The binder in this run covered a mostly helical surface of large ribosomal subunit protein bL12 from Chloroflexota. That surface joins helices and adjoining loops near the start of the chain to a helical patch much further along. Structures and binding effects alike were computational predictions, and nothing was measured.

Target sequence: MTKDEILTAIKNMQVLDLADLVKSLEHEFGISAAPVAAIAAAPAAAPGEPAEAAEEKTEFSITLKSFGERKIEVIKAVREVTTLGLKQAKDLVEAAPQLVKEGVPKEEAETIKQKLEAAGATVEIK

Starting design, a three-helix minibinder of 88 residues: SNYQEAIDAALIAIYKFIAKVTKDKIKKFIKEAKKKGRKELVEKAEDILEFIEDLIKFLDKTDDAKKAADLLLMGLNDFIEVLEEAQQ

Here is the predicted structure of the unmutated complex.
């Protein structure tokens, strides 16, 4: 089987088969052992200013302030932390500043913030 | 290792090719959906087309094969939903 025959086969696949192909490739190669063992995730907990003893909030809101330099990665991150479809997530990101999610526990809010910031966004928790 | 880097580069090249094939399939769908007057499906497909075009630009610059696959699957799955809706 030649390379050209493989490329032609891909061109002729239905979209469902293309998705299955990508999943299969990810499974075959994407689970390779990443060198993550060196991450002794010791938080460099820089001693920030002591949090003032605020009222105990149980619900937090996450606001996307800016999508930064990597819009497509921010869109992906928004879709991972919400149930928005592509159009809604793209519109939210492009219209920043925008509310991403509300009514979440502190730990979830921090996780969402971290994920969005890792994608290049500027994020605020209230 | 250098072996994993070579695999990742090959995967990204394959993903870029699939993205370009997907772009062409979306354009063909838009043309047919316009002929049938399916305005809501055309709008959804045009949003996905824009995402796929941005993805192709990202694939030209990335060395992260896992992120590339995840983004490509997002676009493919969204288009699959549009295709399923068109059959209703």

A script chose the mutations, which were all in the binder, and each trial was made from the best design so far.

## Trial 1: Asp70Glu and Phe79Met

Per the run, Asp70Glu with Phe79Met appeared to boost predicted binding, and both were kept. The starting design had no reliable placement on the target, so there were no earlier contacts to compare. On the binder's third helix, Glu70 formed a salt bridge with target Lys76, and Met79 lay against target Val15. Both pairings made chemical sense, but their effects could not be separated.

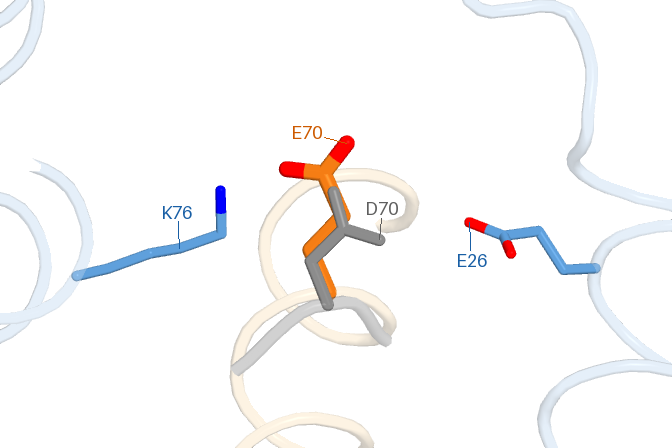
Asp70Glu near target Glu26 and Lys76, with the old side chain gray, the new one orange and target residues blue. Here and below, any dashes link polar atoms that lie close in one sampled model; the description keeps to bonds found in a majority of the models.

## Trial 2: Asp47Val

With Asp47Val, the binder was predicted to hold the target more tightly, and the mutation was kept. On the second helix, Asp47 had rested against target Lys87. Valine kept that contact and added target Leu86, which binder Ile48 stopped leaning on. A small hydrocarbon probably suited the leucine and the lysine's nonpolar stem better than a carboxylate did.

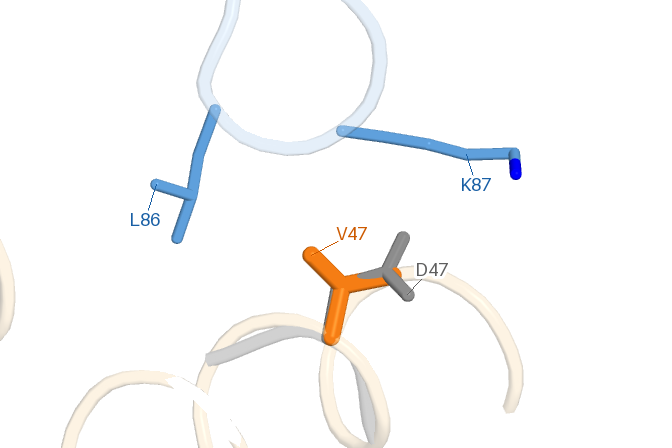
Asp47Val beside target Leu86 and Lys87.

## Trial 3: Phe51Ile

If tested, Phe51Ile would be expected to come out behind the best design so far, and it was dropped. Phe51, on the second helix, had spanned target Ile72 and Leu86, whereas isoleucine met Leu86 and Lys90. Binder Leu55 and Phe58 also lost Ile72. New contacts elsewhere did not compensate, which suggested that the larger ring helped seat this helix on the hydrophobic patch.

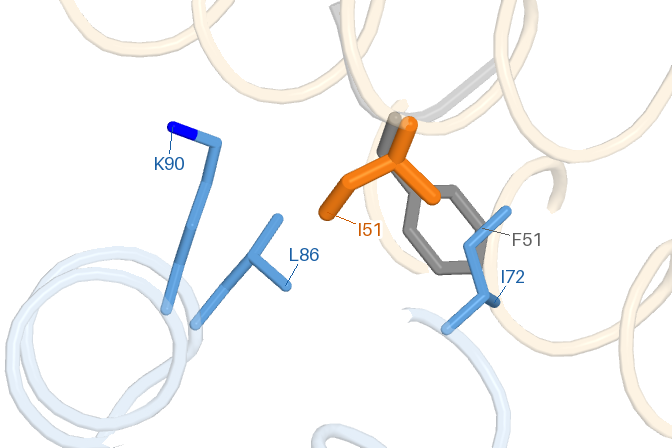
Phe51Ile with target Ile72, Leu86 and Lys90.

## Trial 4: Phe17Tyr, Lys67Met and Ala68Ser

The likely effect of Phe17Tyr, Lys67Met and Ala68Ser was much stronger predicted binding, and all three were carried forward. On the first helix, Tyr17 kept the old ring's contacts with target Leu7 and Ile10, gave up Lys11, and hydrogen-bonded to the Leu7 backbone.

On the third helix, Lys67 had formed a salt bridge with target Glu73 but sat near the like-charged target Arg70. Neutral Met67 lay against target Glu73 and Lys76 instead. Position 68 had no lasting contact before or after. The new hydrogen bond and the relief of repulsion may both have helped.

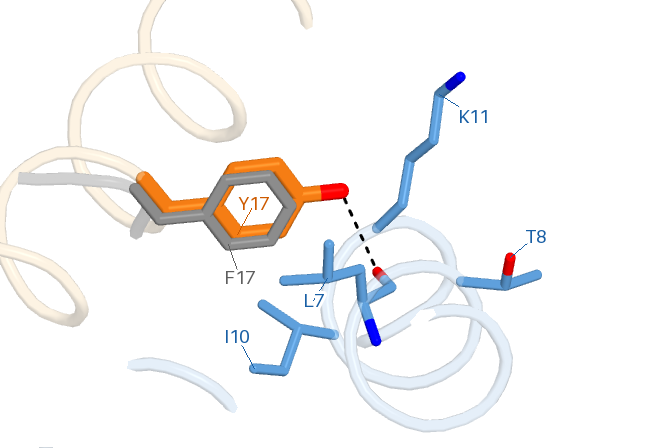
Phe17Tyr among target Leu7, Thr8, Ile10 and Lys11.

## Trial 5: Met67Arg and Ile80Val

Met67Arg with Ile80Val appeared to compromise predicted binding severely, and neither was kept. Arg67 restored the salt bridge to target Glu73 but lost methionine's contact with target Lys76. Val80 still met target Val15 and Leu16, while nearby binder Leu76 lost Val15. A positive charge may have been unwelcome between target Arg70 and Lys76, though the smaller side chain at binder position 80 could also have been responsible.

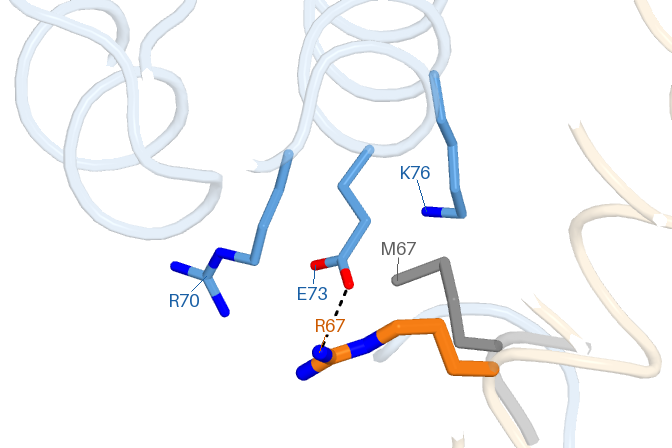
Met67Arg near target Arg70, Glu73 and Lys76.

## Trial 6: Val21Asn and Ile48Met

Given Val21Asn and Ile48Met, the binder was predicted to hold the target more loosely, so both were discarded. Asn21 touched target Lys11 as valine had, and Met48, like isoleucine, only grazed target Leu86. The losses came elsewhere on the first helix: binder Ile18 left target Leu21 and Val22, and binder Lys25 left target Leu18. Asparagine, polar and a poor helix former, may have unsettled this stretch.

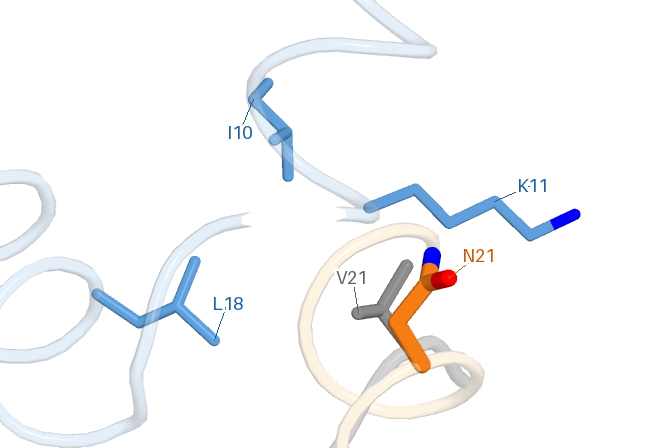
Val21Asn with target Ile10, Lys11 and Leu18.

## Trial 7: Ile7Arg and Phe58Leu

A design with Ile7Arg and Phe58Leu would be expected to test behind the best design so far, and it was set aside. Arg7, on the first helix, kept isoleucine's contact with target Phe29 and added a hydrogen bond to its backbone. Leu58, on the second, kept target Ile72 but lost target Glu73. The shorter reach at 58, or a charge beside the target's aromatic ring, may have outweighed the new bond.

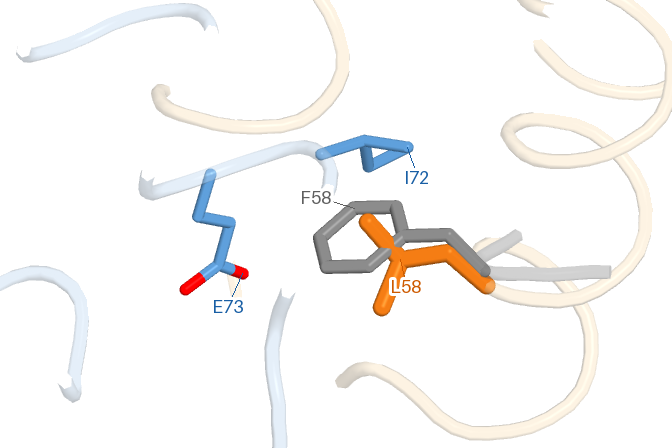
Phe58Leu beside target Ile72 and Glu73.

## Trial 8: Glu70Lys

The modelled effect of Glu70Lys was that binding became much weaker, and glutamate stayed. Lys70 still touched target Lys76, but a salt bridge had become a pairing of positive charges, and binder Leu76 lost target Val15. Glu70 had been close to the like-charged target Glu26, yet removing that repulsion did not make up the loss. The bridge to Lys76 seemed to matter more.

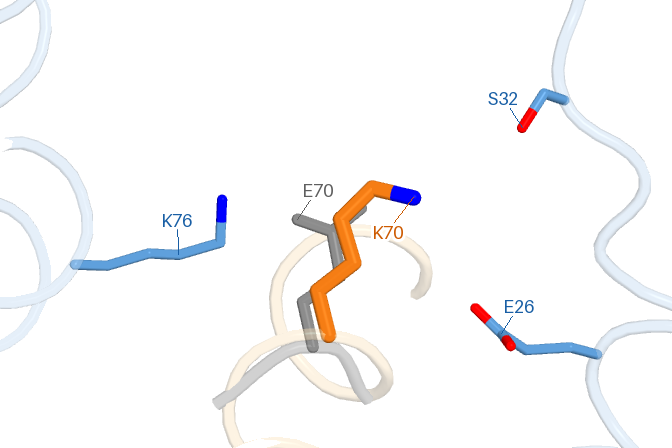
Glu70Lys with target Glu26, Ser32 and Lys76.

## Trial 9: Phe58Tyr and Lys66Arg

Per the run, Phe58Tyr with Lys66Arg appeared to improve predicted binding, and the pair entered the best design so far. Tyr58 kept the ring's contacts with target Ile72 and Glu73 and added a hydrogen bond to Glu73. On the third helix, Lys66 had only brushed target Glu26, Ile31 and Ser32, whereas Arg66 settled against Ile31 and Ala33 in the target loop. Either gain could have explained the result.

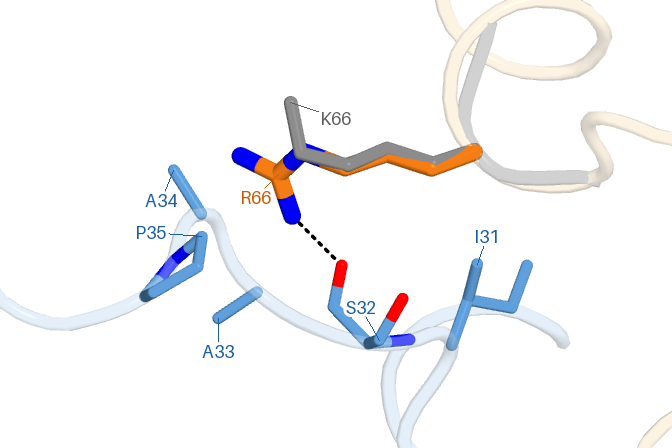
Lys66Arg along the target stretch of Ile31, Ser32, Ala33, Ala34 and Pro35.

## Trial 10: Ala69Ile and Leu73His

As for Ala69Ile and Leu73His, their predicted grip on the target was looser, and they were dropped. On the third helix, Ile69 added target Val22 to alanine's contact with target Glu26. His73 kept target Val22 and Lys23 and hydrogen-bonded to Glu26, but lost target Ala19. Binder Leu76 and Ile80 left target Val15, and binder Tyr15 left Val22. Extra bulk or polarity probably disturbed a close hydrophobic fit.

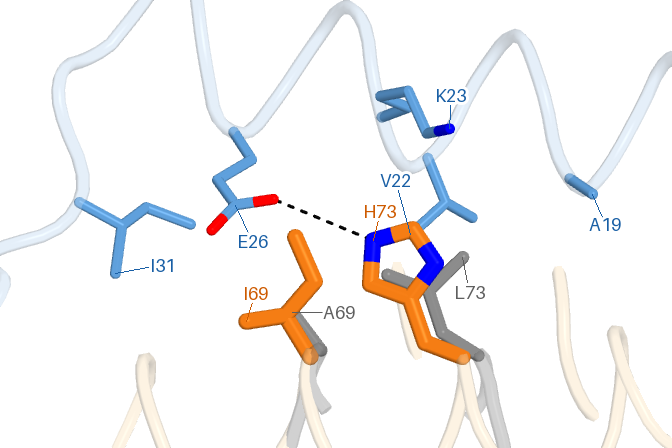
Leu73His and Ala69Ile with target Ala19, Val22, Lys23, Glu26 and Ile31.

## Trial 11: Leu11Phe, Lys25Arg and Leu55Gln

Tested together, Leu11Phe, Lys25Arg and Leu55Gln would be expected to fall far behind the best design so far, and none was kept. Phe11 retained target Leu25 and Phe29 but lost Ile31. Arg25 preserved lysine's hydrogen bonds to the backbone of target Lys11 and Met13 but lost target Leu18. Gln55 still met target Ile72, now with a polar side chain. Each plausibly weakened a hydrophobic contact, so none could be singled out.

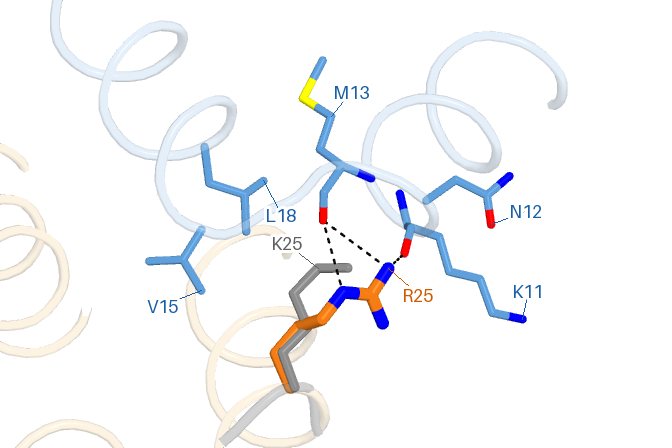
Lys25Arg near target Lys11, Asn12, Met13, Val15 and Leu18.

## Trial 12: Asp54Lys and Asp78Asn

The likely effect of Asp54Lys with Asp78Asn was far weaker predicted binding, and both were rejected. Asp54 had lightly touched target Lys71, Ile72 and Lys90, and Asp78 had formed a salt bridge with target Arg79. Neither replacement held a lasting contact. The binder shifted, and its Val47 and Glu50 lost target Lys87 and Lys90, respectively. Removing negative charge opposite this basic surface was a plausible cause.

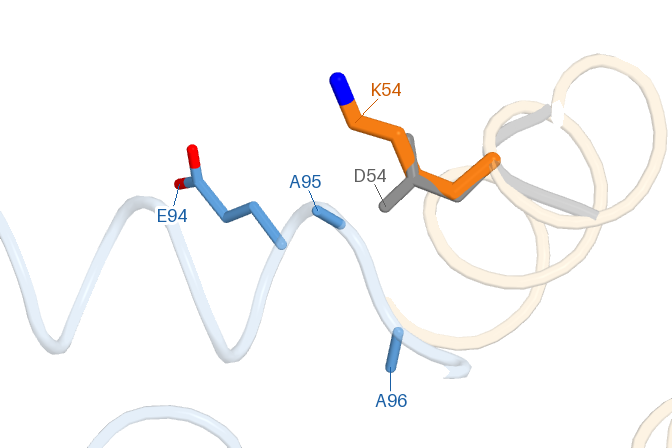
Asp54Lys with target Glu94, Ala95 and Ala96, the old binder laid onto the new pose.

## Trial 13: Tyr58Phe and Met74Phe

Tyr58Phe with Met74Phe appeared to damage predicted binding badly, and the pair was discarded. Phe58 stayed against target Ile72 and Glu73 but could no longer hydrogen-bond to Glu73. On the third helix, Phe74 met target Lys76 and Arg79, as methionine had. The contacts did not readily explain so large a drop, though a rigid ring may have fitted those long side chains less well.

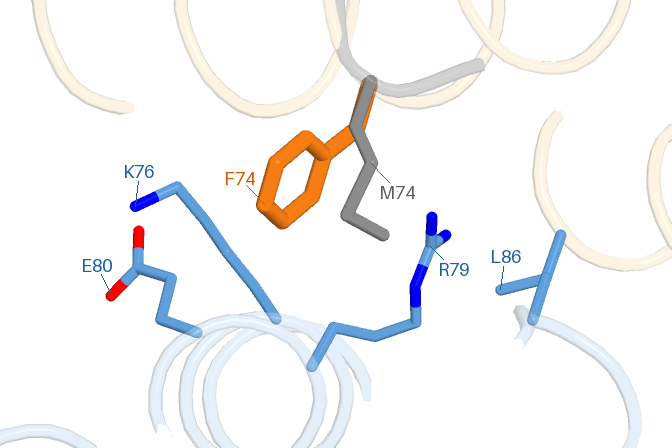
Met74Phe with target Lys76, Arg79, Glu80 and Leu86.

## Trial 14: Leu83Gln

With Leu83Gln, the binder was predicted to hold the target about as tightly as the best design so far, and leucine was retained. Both side chains touched target Val15. Near the end of the third helix, this position probably lay at the rim of the interface, where an amide could stay in water.

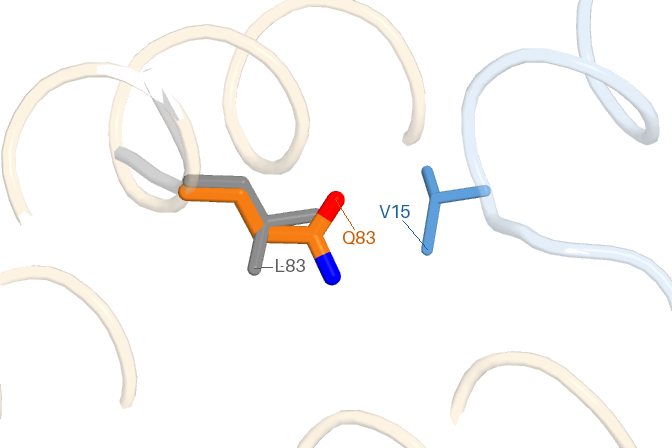
Leu83Gln beside target Val15.

## Trial 15: Tyr17Gln and Leu73Asp

If tested, Tyr17Gln with Leu73Asp would be expected to trail the best design so far, and neither was adopted. Gln17 still touched target Leu7 but lost the backbone hydrogen bond and target Ile10, which binder Ile18 and Val21 picked up. Asp73 gained a salt bridge with target Lys23 while giving up target Ala19 and Val22. The bridge apparently could not make up for what the two larger side chains had provided.

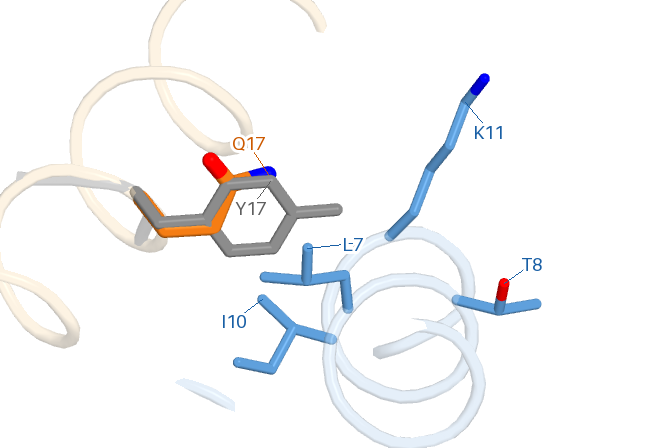
Tyr17Gln among target Leu7, Thr8, Ile10 and Lys11.

## Trial 16: Val21Asp, Leu73Trp and Leu76Asp

The computed effect of Val21Asp, Leu73Trp and Leu76Asp was much weaker binding, and all were dropped. Asp21 lost target Lys11. Trp73 met target Val15 and Leu16 instead of Ala19, Val22 and Lys23. Leu76 had nestled against target Val15, Leu18 and Ala19, but Asp76 only skimmed Val15. The binder shifted and its first-helix contacts rearranged, probably because this hydrophobic surface could not accommodate the added charge and bulk.

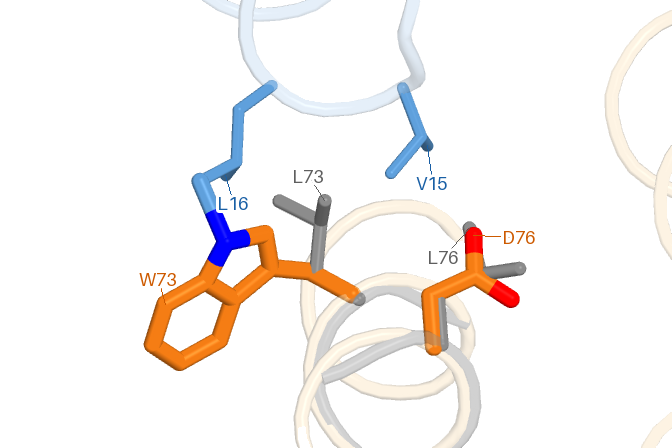
Leu73Trp and Leu76Asp with target Val15 and Leu16, the old binder laid onto the new pose.

## Trial 17: Asp54Phe and Arg66Tyr

Per the run, Asp54Phe with Arg66Tyr appeared to cut predicted binding sharply, and neither was kept. Phe54 made firmer contact with target Ile72 than aspartate had, and Tyr66 added target Ser32 to arginine's contacts with Ile31 and Ala33. However, binder Glu70 lost its salt bridge with target Lys76. That loss, or the missing negative charge at binder position 54, may have outweighed the extra contact.

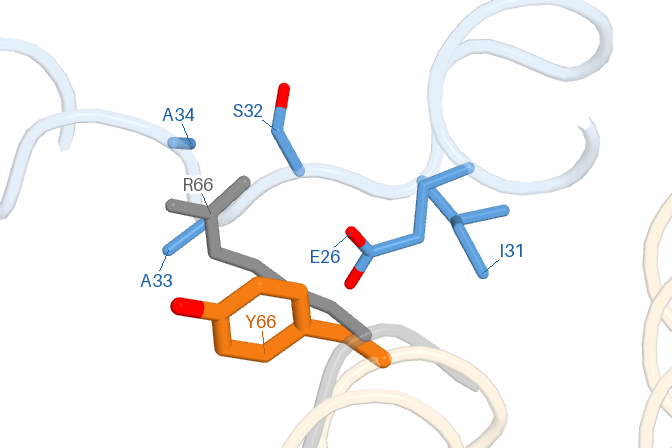
Arg66Tyr with target Glu26, Ile31, Ser32, Ala33 and Ala34.

## Trial 18: Tyr17Glu, Met74Leu and Met79Gln

Carrying Tyr17Glu, Met74Leu and Met79Gln, the binder was predicted to hold the target far more loosely, and the mutations were discarded. Glu17 touched target Leu7 but lost the backbone hydrogen bond and Ile10. Leu74 met target Leu86, Lys87 and Lys90 in place of Lys76 and Arg79, and binder Glu70 also lost close contact with Lys76. Gln79 stayed against target Val15 but was more polar. Any of the three could have contributed.

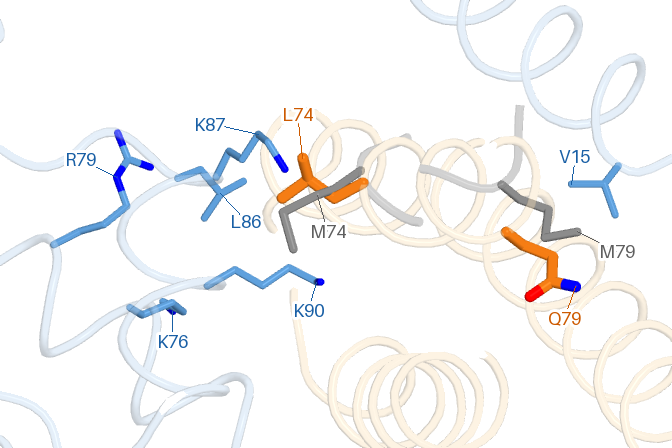
Met74Leu and Met79Gln with target Val15, Lys76, Arg79, Leu86, Lys87 and Lys90.

## The final design

The best design overall came from trial 9 and carried Phe17Tyr, Asp47Val, Phe58Tyr, Lys66Arg, Lys67Met, Ala68Ser, Asp70Glu and Phe79Met. It was predicted to bind far better than the start, with a confidently modelled interface.

Final sequence: SNYQEAIDAALIAIYKYIAKVTKDKIKKFIKEAKKKGRKELVEKAEVILEFIEDLIKYLDKTDDARMSAELLLMGLNDMIEVLEEAQQ

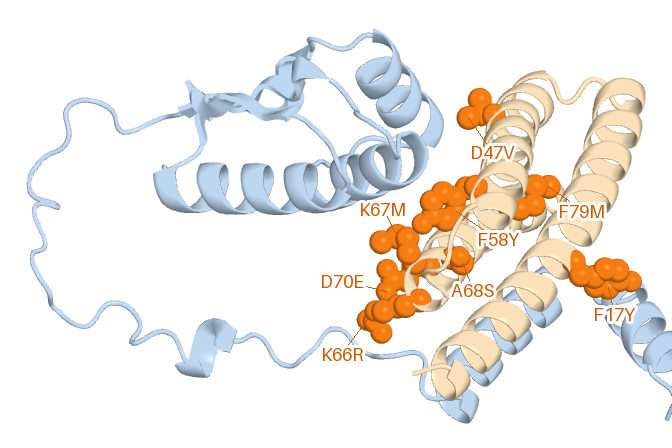
The final complex, with the target pale blue, the binder pale orange and side chains that differ from the start shown as orange spheres.

## What the target wants from a binder

The predictions favored hydrophobic side chains over the target surface from Leu7 to Ile31, supplied by binder Ile7, Leu11, Tyr15, Ile18, Leu73, Leu76, Met79 and Ile80. On target Ile72 and Leu86, they favored a ring at binder position 51 and valine over aspartate at 47, with Leu55 alongside. Tyrosines at binder positions 17 and 58 combined nonpolar contact with hydrogen bonds, though neither was tried alone.

Opposite target Lys76, Arg79 and Lys90, the predictions favored acids at binder positions 70, 78 and 50, with the clearest evidence for Glu70. The best design also had Asp54 near the target's lysines, neutral, flexible methionines at 67 and 74, and Arg66 against the target loop. Binder position 83 tolerated glutamine.

The predictions argued against positive charge at binder position 70 and, less certainly, at 54 and 67. They also disfavored designs with polar or oversized replacements for binder Leu73 and Leu76, and those that bought a new salt bridge or hydrogen bond at the cost of hydrophobic contact.